# Substitutions in a minibinder against a PC4 domain protein

A tryptophan in a proline-rich loop is the landmark of this site, which also takes in neighbouring strands and several arginines and lysines. The target is a transcriptional coactivator p15 (PC4) C-terminal domain-containing protein from Pteriomorphia, possibly one domain of it, and the binder is a 70-residue minibinder. All structures, and all verdicts on whether binding rises, falls or holds, are computed rather than measured.

Target sequence: MENARCNIELNNNRFVQAKEWKDQIRIDVREWELKDGKLIPTRKGISLSLNRWKLLTNSFDKLDQALAEQKDHSSHLGENVYSSVQARANCVNIRQYWLPPNETEVVPTRKGITLRPGEYAKLKDVV

Starting binder: MKPVFFKSEEEENAFFKKLYEKYVFKLLEEEGVKVSFEQLAKFAKSKGVNIDDLTPEEIEKLYKELVKKL

Folding the sequences together gives this model.
């Protein structure tokens, strides 16, 4: 947390941080947990390149429409990363997927985060 | 692609255990030695690694490493 160039709370110990990694800016969207008086990052999150962050922000209008209409939606953000709405759960998901060997459909990985509508609204305010 | 939502950490862990068993462990069992998810998790922990932090590719690599020691 101390190494972030910016740090924005989304609620429920979830944060958006701009960080430098190997001389590139990464946008980290992640759940943190309080452990022994300190916030520690959990595995529930994803680190996005600036290009993938831009694709995510470009998907906001479609994500908004999907939430309002209670319809499922997904947008490909490149390299098996997707933003999506699961209407039944009323949530926005940002997640890395994986194509298993000899399969034709990607499956989710643990690298991702599911945001409630209020948290998603705060994510949009970061733009 | 299918979006996912988990109501609890228990539900999430169960989901990914089944996913890894279906798409990683099943393929690797054909190489002769069956390893359970719990055995692999214990091996990962002995190396200072939480199996829940690993990509599918890292799971495969770790699985093969454990098999060589059996």
């Amino acid at each position: 947390m101390e190494n972030a160039r910016c740090n924005i709370e989304l609620n429920n110990n979830r944060f958006v941080q701009a960080k430098e990694w190997k001389d590139q800016i990464r946008i980290d969207v992640r759940e943190w947990e309080l452990k022994d008086g300190k916030l520690i990052p959990t595995r529930k999150g994803i680190s996005l390149s600036l290009n993938r962050w831009k694709l995510l922000t470009n998907s906001f209008d479609k994500l908004d429409q999907a939430l309002a209409e209670q319809k499922d939606h997904s947008s490909h953000l490149g390299e098996n990363v997707y933003s999506s709405v699961q209407a039944r759960a009323n949530c926005v998901n940002i997640r890395q997927y994986w194509l298993p060997p000899n399969e034709t459909e990607v499956v989710p990985t643990r690298k991702g985060i599911t945001l409630r509508p209020g948290e998603y609204a705060k994510l949009k305010d970061v733009v | 692609m299918k979006p996912v939502f988990f109501k609890s950490e228990e539900e999430e862990n169960a989901f990914f255990k089944k996913l890894y068993e279906k798409y990683v462990f099943k393929l690797l069992e054909e190489e002769g030695v069956k390893v359970s998810f719990e055995q692999l998790a214990k091996f990962a922990k002995s190396k200072g690694v939480n199996i829940d932090d690993l990509t599918p590719e890292e799971i495969e690599k770790l699985y093969k490493e454990l098999v060589k020691k059996l």

In the starting model, the binder's N-terminal loop runs along the target's strands, and its first helix lies against the target loop from Trp98 to Arg110. Each variant is made from, and compared with, the best design so far, called the incumbent.

## 1. P56E

The P56E variant, set against the starting design, is a stronger predicted binder and becomes the incumbent. At the start of binder helix 3, glutamate keeps proline's contact with target Trp98. Target Arg43 changes partners, leaving binder Glu9, Asn13 and Asp52 for a salt bridge with Glu58 and a backbone hydrogen bond with Asp53. Added negative charge may suit this basic region, though Glu56 forms no salt bridge itself.

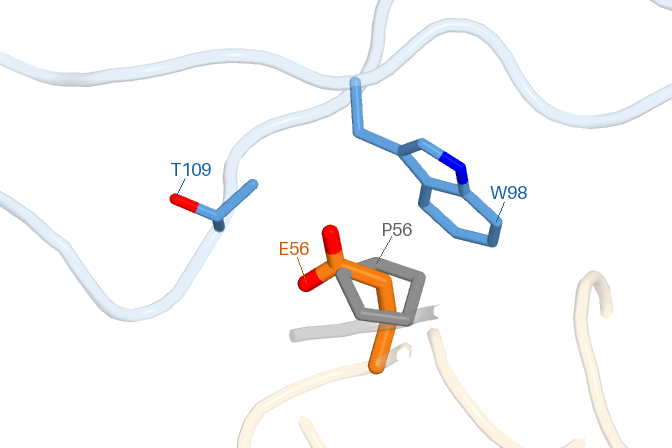
P56E near target Trp98 and Thr109, with the old side chain in gray, the new one in orange and target residues in blue. Only one of the repeated predictions is pictured each time, with dashes for its possible hydrogen bonds; the discussion ignores those that don't recur across predictions.

## 2. V4L

Variant V4L is predicted to be affinity-lowering and is dropped. In the binder's N-terminal loop, leucine still rests against target Arg95 and Pro108, but its backbone bonds to Gln86 and Thr114 instead of Asn93. Binder Lys2 loses its backbone hydrogen bond to target Tyr97, and binder Phe16 leaves target Pro108. The longer side chain may shift how the loop lies.

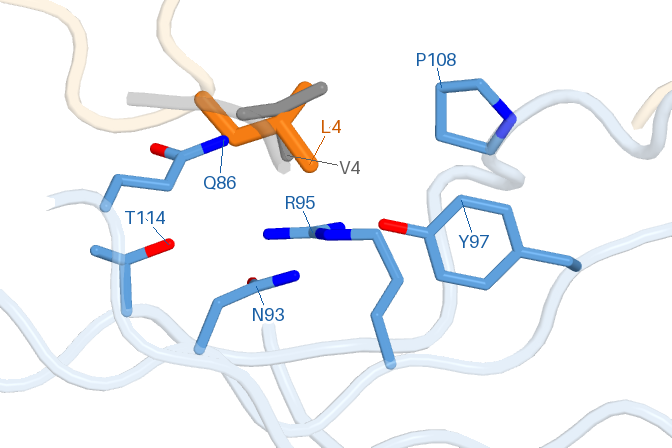
V4L among target Gln86, Asn93, Arg95, Tyr97, Pro108 and Thr114.

## 3. F15V

As a result of F15V, predicted affinity decreases sharply. Phe15, in binder helix 1, lies against target Pro108, and the valine variant cannot be placed reliably on the target. Aromatic rings stack well on proline, and valine is probably too short to stand in.

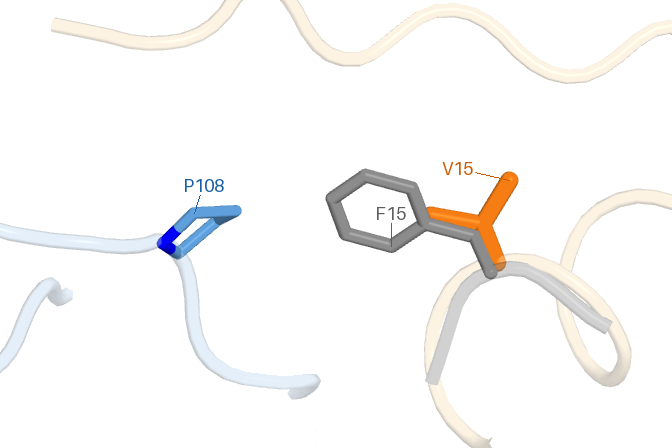
F15V beside target Pro108.

## 4. F5L+L19Y

With F5L+L19Y, modelled affinity falls steeply. Binder Phe5 touches target Ala89, Cys91 and Thr114 and makes a backbone hydrogen bond to Gln86, whereas leucine retains only Ala89. In helix 1, Tyr19 keeps target Val107 and trades Pro108 for Trp98, which binder Val24 no longer touches. New polar contacts elsewhere do not compensate. A smaller residue at 5 or a bulkier one at 19 could be responsible.

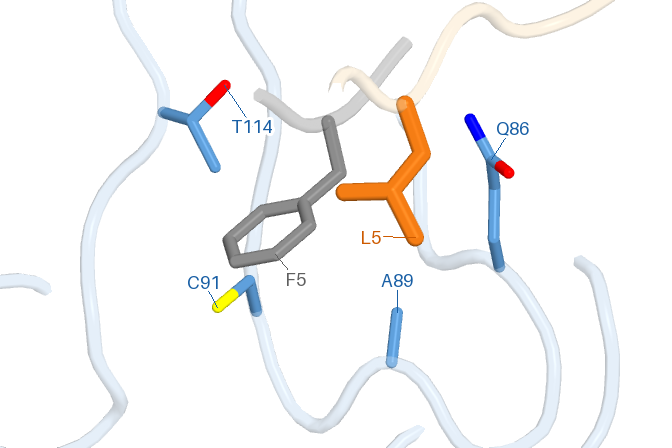
F5L with target Gln86, Ala89, Cys91 and Thr114.

## 5. M1R+Y20M

The M1R+Y20M variant is a far weaker predicted binder than the incumbent. Binder Arg1 keeps methionine's contacts with target Tyr82 and Tyr97, adds Val106 and hydrogen-bonds to Tyr82. In helix 1, Tyr20 only grazes target Arg110, and Met20 has no lasting partner. The binder also loses its Lys2 backbone bond and its contacts with target Cys91 and Val107. Neither substitution can be singled out.

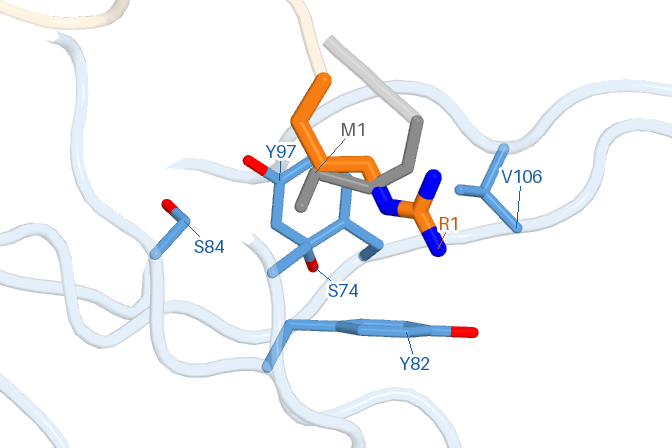
M1R among target Ser74, Tyr82, Ser84, Tyr97 and Val106.

## 6. Y20H+L54N

Variant Y20H+L54N is computed to be strongly affinity-lowering, and it yields no dependable model of the complex. Binder Tyr20 and Leu54, the latter in the loop before helix 3, only brush target Arg110, so their contacts explain little. The more polar replacements may disturb the binder's own packing.

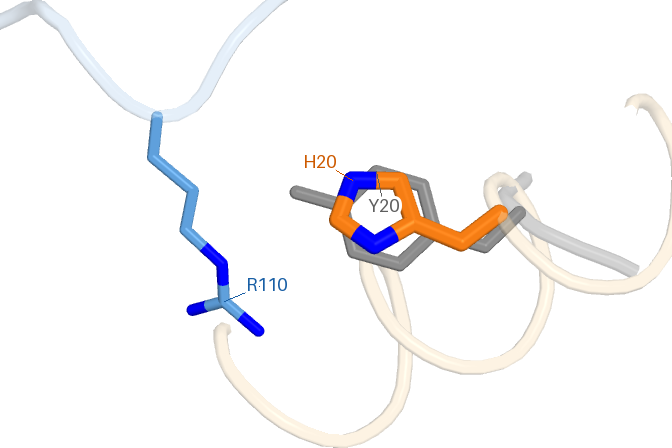
Y20H beside target Arg110.

## 7. V4P

As a result of V4P, expected affinity decreases. Proline preserves valine's contacts with target Arg95 and Pro108 and the backbone bond to Asn93. As with V4L, however, binder Lys2 loses its bond to target Tyr97. Valine favors an extended backbone and may hold the N-terminus in place better than either replacement.

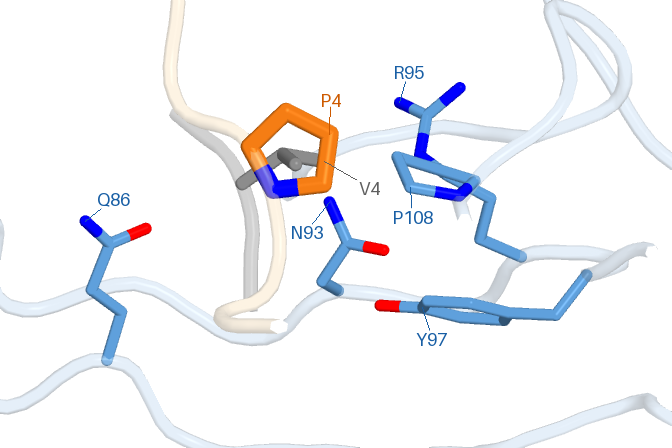
V4P among target Gln86, Asn93, Arg95, Tyr97 and Pro108.

## 8. M1L+Y20E

With M1L+Y20E, predicted affinity falls a long way. Binder Met1 lies against target Tyr82 and Tyr97 in the incumbent, but the variant's position on the target is uncertain. A glutamate near target Arg110 looks complementary, yet this pair brings no benefit. Either the branched leucine or the loss of the tyrosine ring may be the cause.

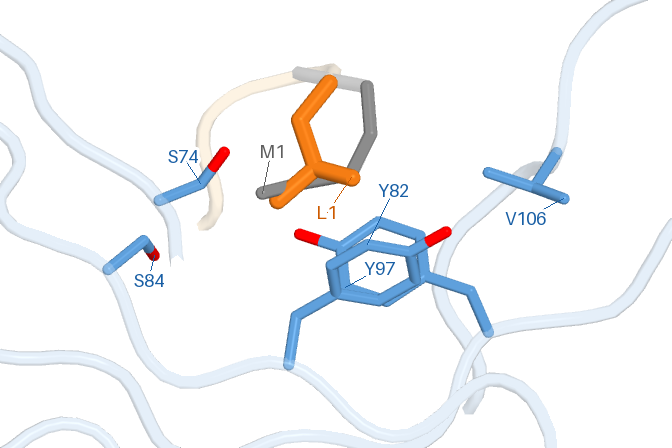
M1L among target Ser74, Tyr82, Ser84, Tyr97 and Val106.

## 9. F5Y+E58D

The F5Y+E58D variant is modelled as a stronger binder and becomes the incumbent, retaining P56E. Binder Tyr5 keeps an aromatic ring against target Ala89 and Thr114, though this model lacks the Cys91 contact and the Gln86 backbone bond. In helix 3, the shorter Asp58 gives up the salt bridge to target Arg43. These losses do not explain the gain, and neither substitution can be credited alone.

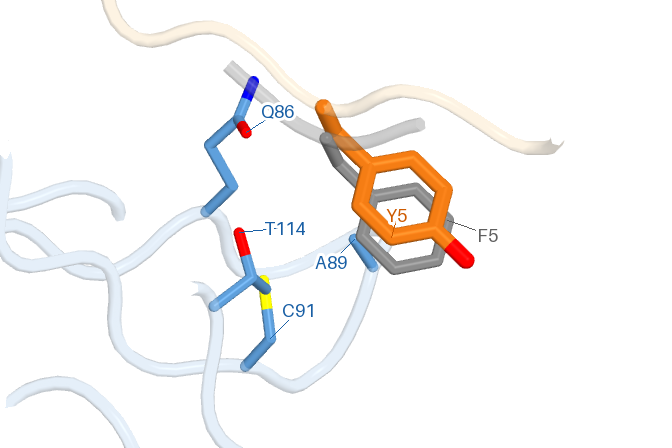
F5Y with target Gln86, Ala89, Cys91 and Thr114.

## 10. V4G+F15V

Variant V4G+F15V is predicted to be severely affinity-lowering, with no convincing bound arrangement. Glycine removes the binder side chain that meets target Arg95 and Pro108, and Val15 removes the ring over Pro108. F15V is already very costly alone, so glycine's share is unknown.

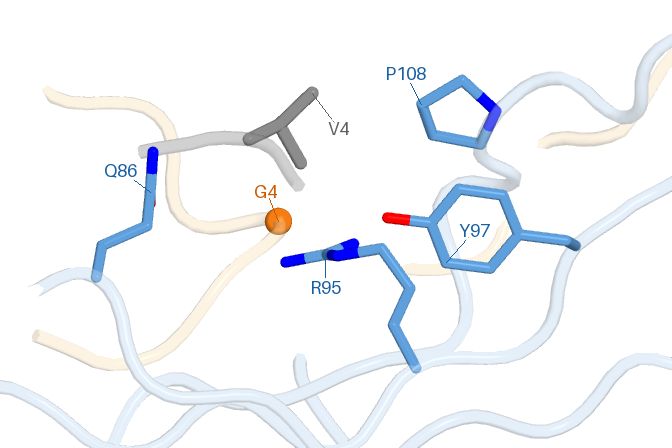
V4G, with the variant laid onto the earlier design's pose, near target Gln86, Arg95, Tyr97 and Pro108.

## 11. F16Y

As a result of F16Y, computed affinity decreases. Phe16, in binder helix 1, spans target Pro108, Thr109 and Arg110. Tyrosine adds a hydrogen bond to the Thr109 backbone but leaves Pro108, which binder Leu19 now touches. Binder Met1 and Tyr5 lose target Val106 and Thr114, respectively. Accommodating the hydroxyl may displace the ring, at a cost the new bond does not repay.

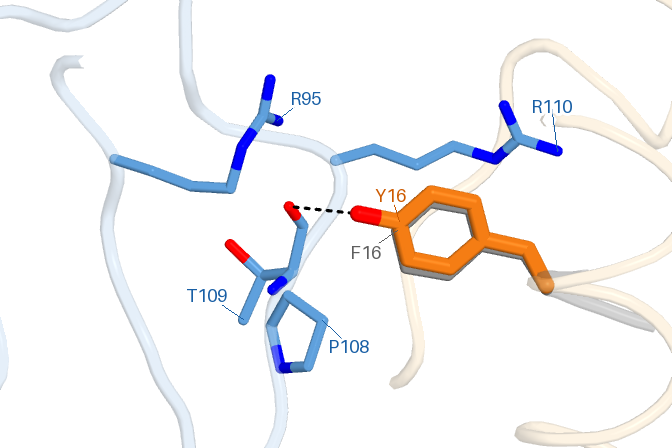
F16Y with target Arg95, Pro108, Thr109 and Arg110.

## 12. N13D

With N13D, predicted affinity falls sharply, and the complex is no longer modelled with confidence. Asn13, in binder helix 1, hydrogen-bonds to target Arg110. Aspartate could in principle form a salt bridge there, but it cannot donate a side-chain hydrogen bond and adds charge near binder Glu9 and Glu12. Either feature may account for the loss.

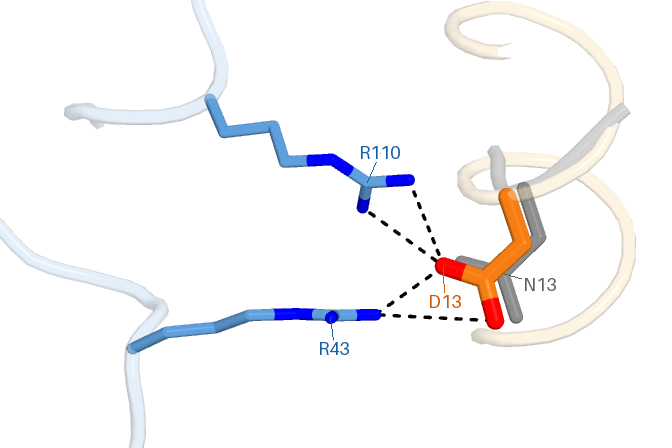
N13D near target Arg43 and Arg110.

## 13. F16Y+Y23I

The F16Y+Y23I variant is expected to be a much weaker binder, and no reliable placement emerges. Tyr23, in binder helix 1, covers target Trp98, Pro100, Glu103 and Val107. F16Y alone carries a smaller penalty, so isoleucine probably deepens it by failing to cover that broad surface.

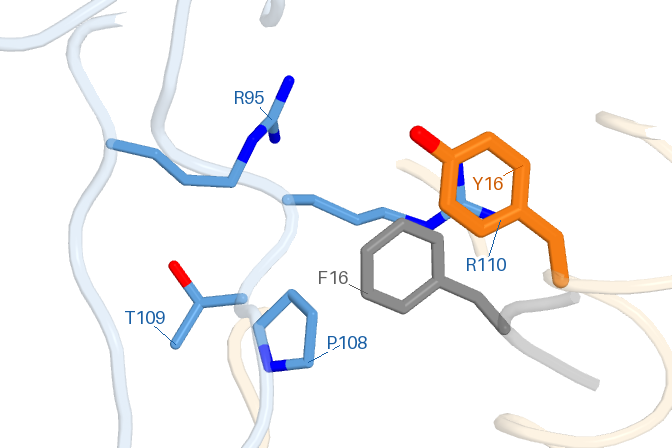
F16Y, with the variant laid onto the earlier design's pose, near target Arg95, Pro108, Thr109 and Arg110.

## 14. L19I

Variant L19I is predicted to be affinity-enhancing and becomes the incumbent, keeping the earlier accepted substitutions. Binder Leu19 contacts target Trp98 and Val107, while isoleucine only skims Val107 and Pro108. Around it, binder Leu27 reaches target Trp98, Tyr20 hydrogen-bonds to target Arg110, and Glu56 moves from target Trp98 to Thr109. Binder Asp52 loses a backbone bond to target Arg110. The more compact side chain may let its neighbours settle closer.

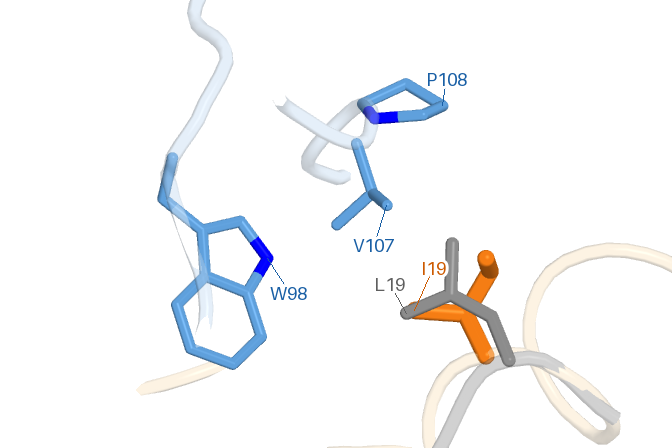
L19I with target Trp98, Val107 and Pro108.

## 15. F15W

As a result of F15W, modelled affinity decreases markedly. Binder Trp15 touches target Pro108 just as phenylalanine does, so the contacts leave the loss unexplained. Taken with F15V, the result suggests a position fitted closely to a phenyl ring.

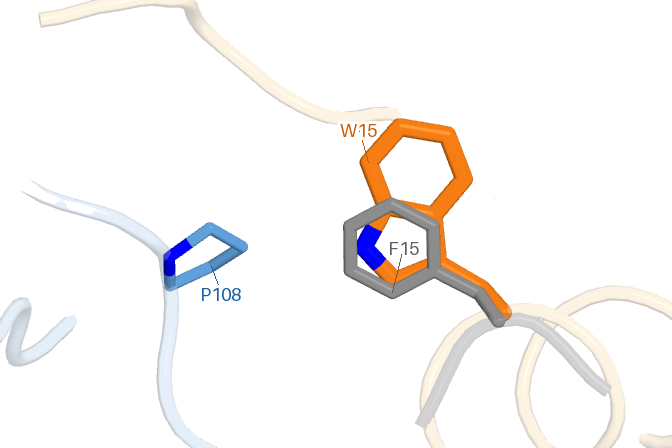
F15W beside target Pro108.

## 16. L54N

With L54N, expected affinity falls steeply. Binder Leu54 is only marginally in touch with target Arg43 and Arg110. Asparagine gains a backbone hydrogen bond to Arg110, and binder Asp52 and Asp53 rearrange their backbone bonds. Binder Glu12 loses its salt bridge to target Arg43, and binder Leu27 leaves target Trp98. Leucine may hold this loop in shape, which would also fit Y20H+L54N.

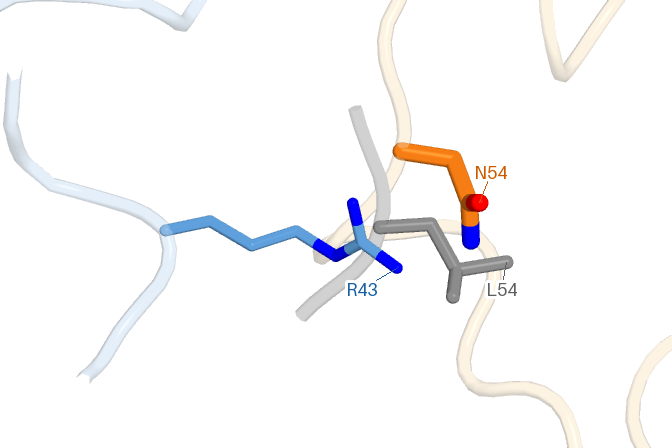
L54N beside target Arg43.

## 17. Y20Q+E56T

The Y20Q+E56T variant is a far weaker predicted binder, without a trustworthy bound model. In the incumbent, binder Tyr20 hydrogen-bonds to target Arg110, while binder Glu56 lies against target Thr109 and Arg110 and bonds to the Arg110 backbone. Both substitutions shorten a partner of the same arginine, and their effects cannot be separated.

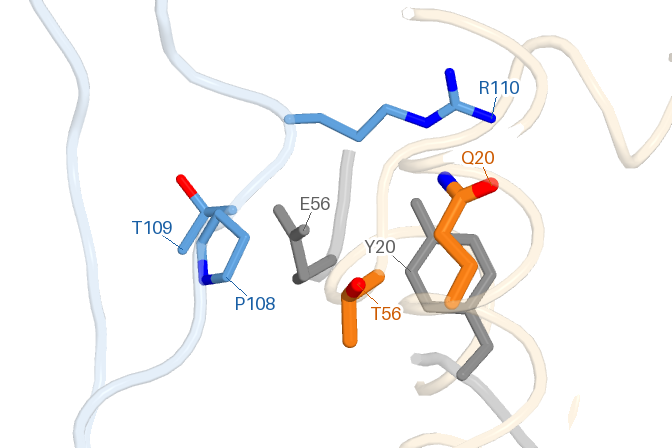
Y20Q+E56T, with the variant laid onto the earlier design's pose, near target Pro108, Thr109 and Arg110.

## The resulting design

The best design is F5Y+L19I+P56E+E58D, predicted to bind far better than the start and modelled with a confident interface. In this model, binder Tyr5 has the target Cys91 contact and Gln86 backbone bond that phenylalanine had.

Final binder: MKPVYFKSEEEENAFFKKIYEKYVFKLLEEEGVKVSFEQLAKFAKSKGVNIDDLTEEDIEKLYKELVKKL

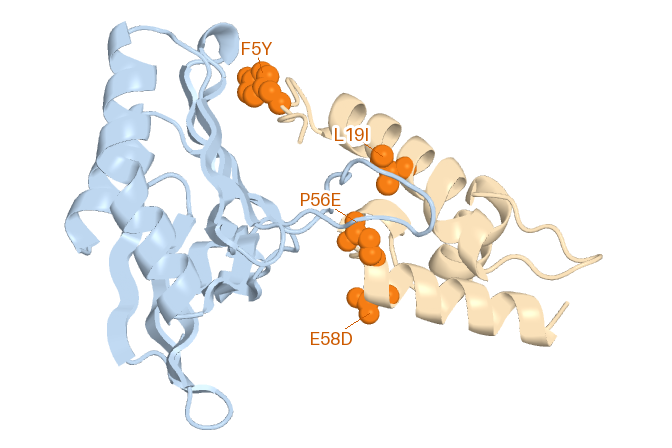
The final complex, with the target in pale blue, the binder in pale orange and side chains that differ from the start as orange spheres.

## What the target wants

Along the target's strands, the predictions favor an N-terminal binder loop held by backbone hydrogen bonds to target Tyr97, Asn93 and Gln86. Valine at binder position 4 beats leucine and proline. Met1 and an aromatic residue at 5 remain in the best design, though both positions were changed only in pairs.

Against the target's proline-rich loop, they favor phenylalanine at binder positions 15 and 16, both on target Pro108, a compact isoleucine at 19, and probably the broad ring of Tyr23. Binder Val24 and Leu27 add nonpolar contact with target Trp98.

Around target Arg43, Lys44, Arg110 and Lys111, the favored design combines the acidic binder residues Glu9, Glu12, Asp52, Glu56 and Glu57 with neutral hydrogen bonding from Asn13 and Tyr20. Every variant replacing Tyr20 is predicted to be much weaker, although each carries a second substitution.

The predictions argue against resizing Phe15, adding a hydroxyl at 16, placing an acid at 13, or exchanging Leu54 for asparagine. In these models, an extra hydrogen bond or an apparently complementary charge does not by itself make a better design.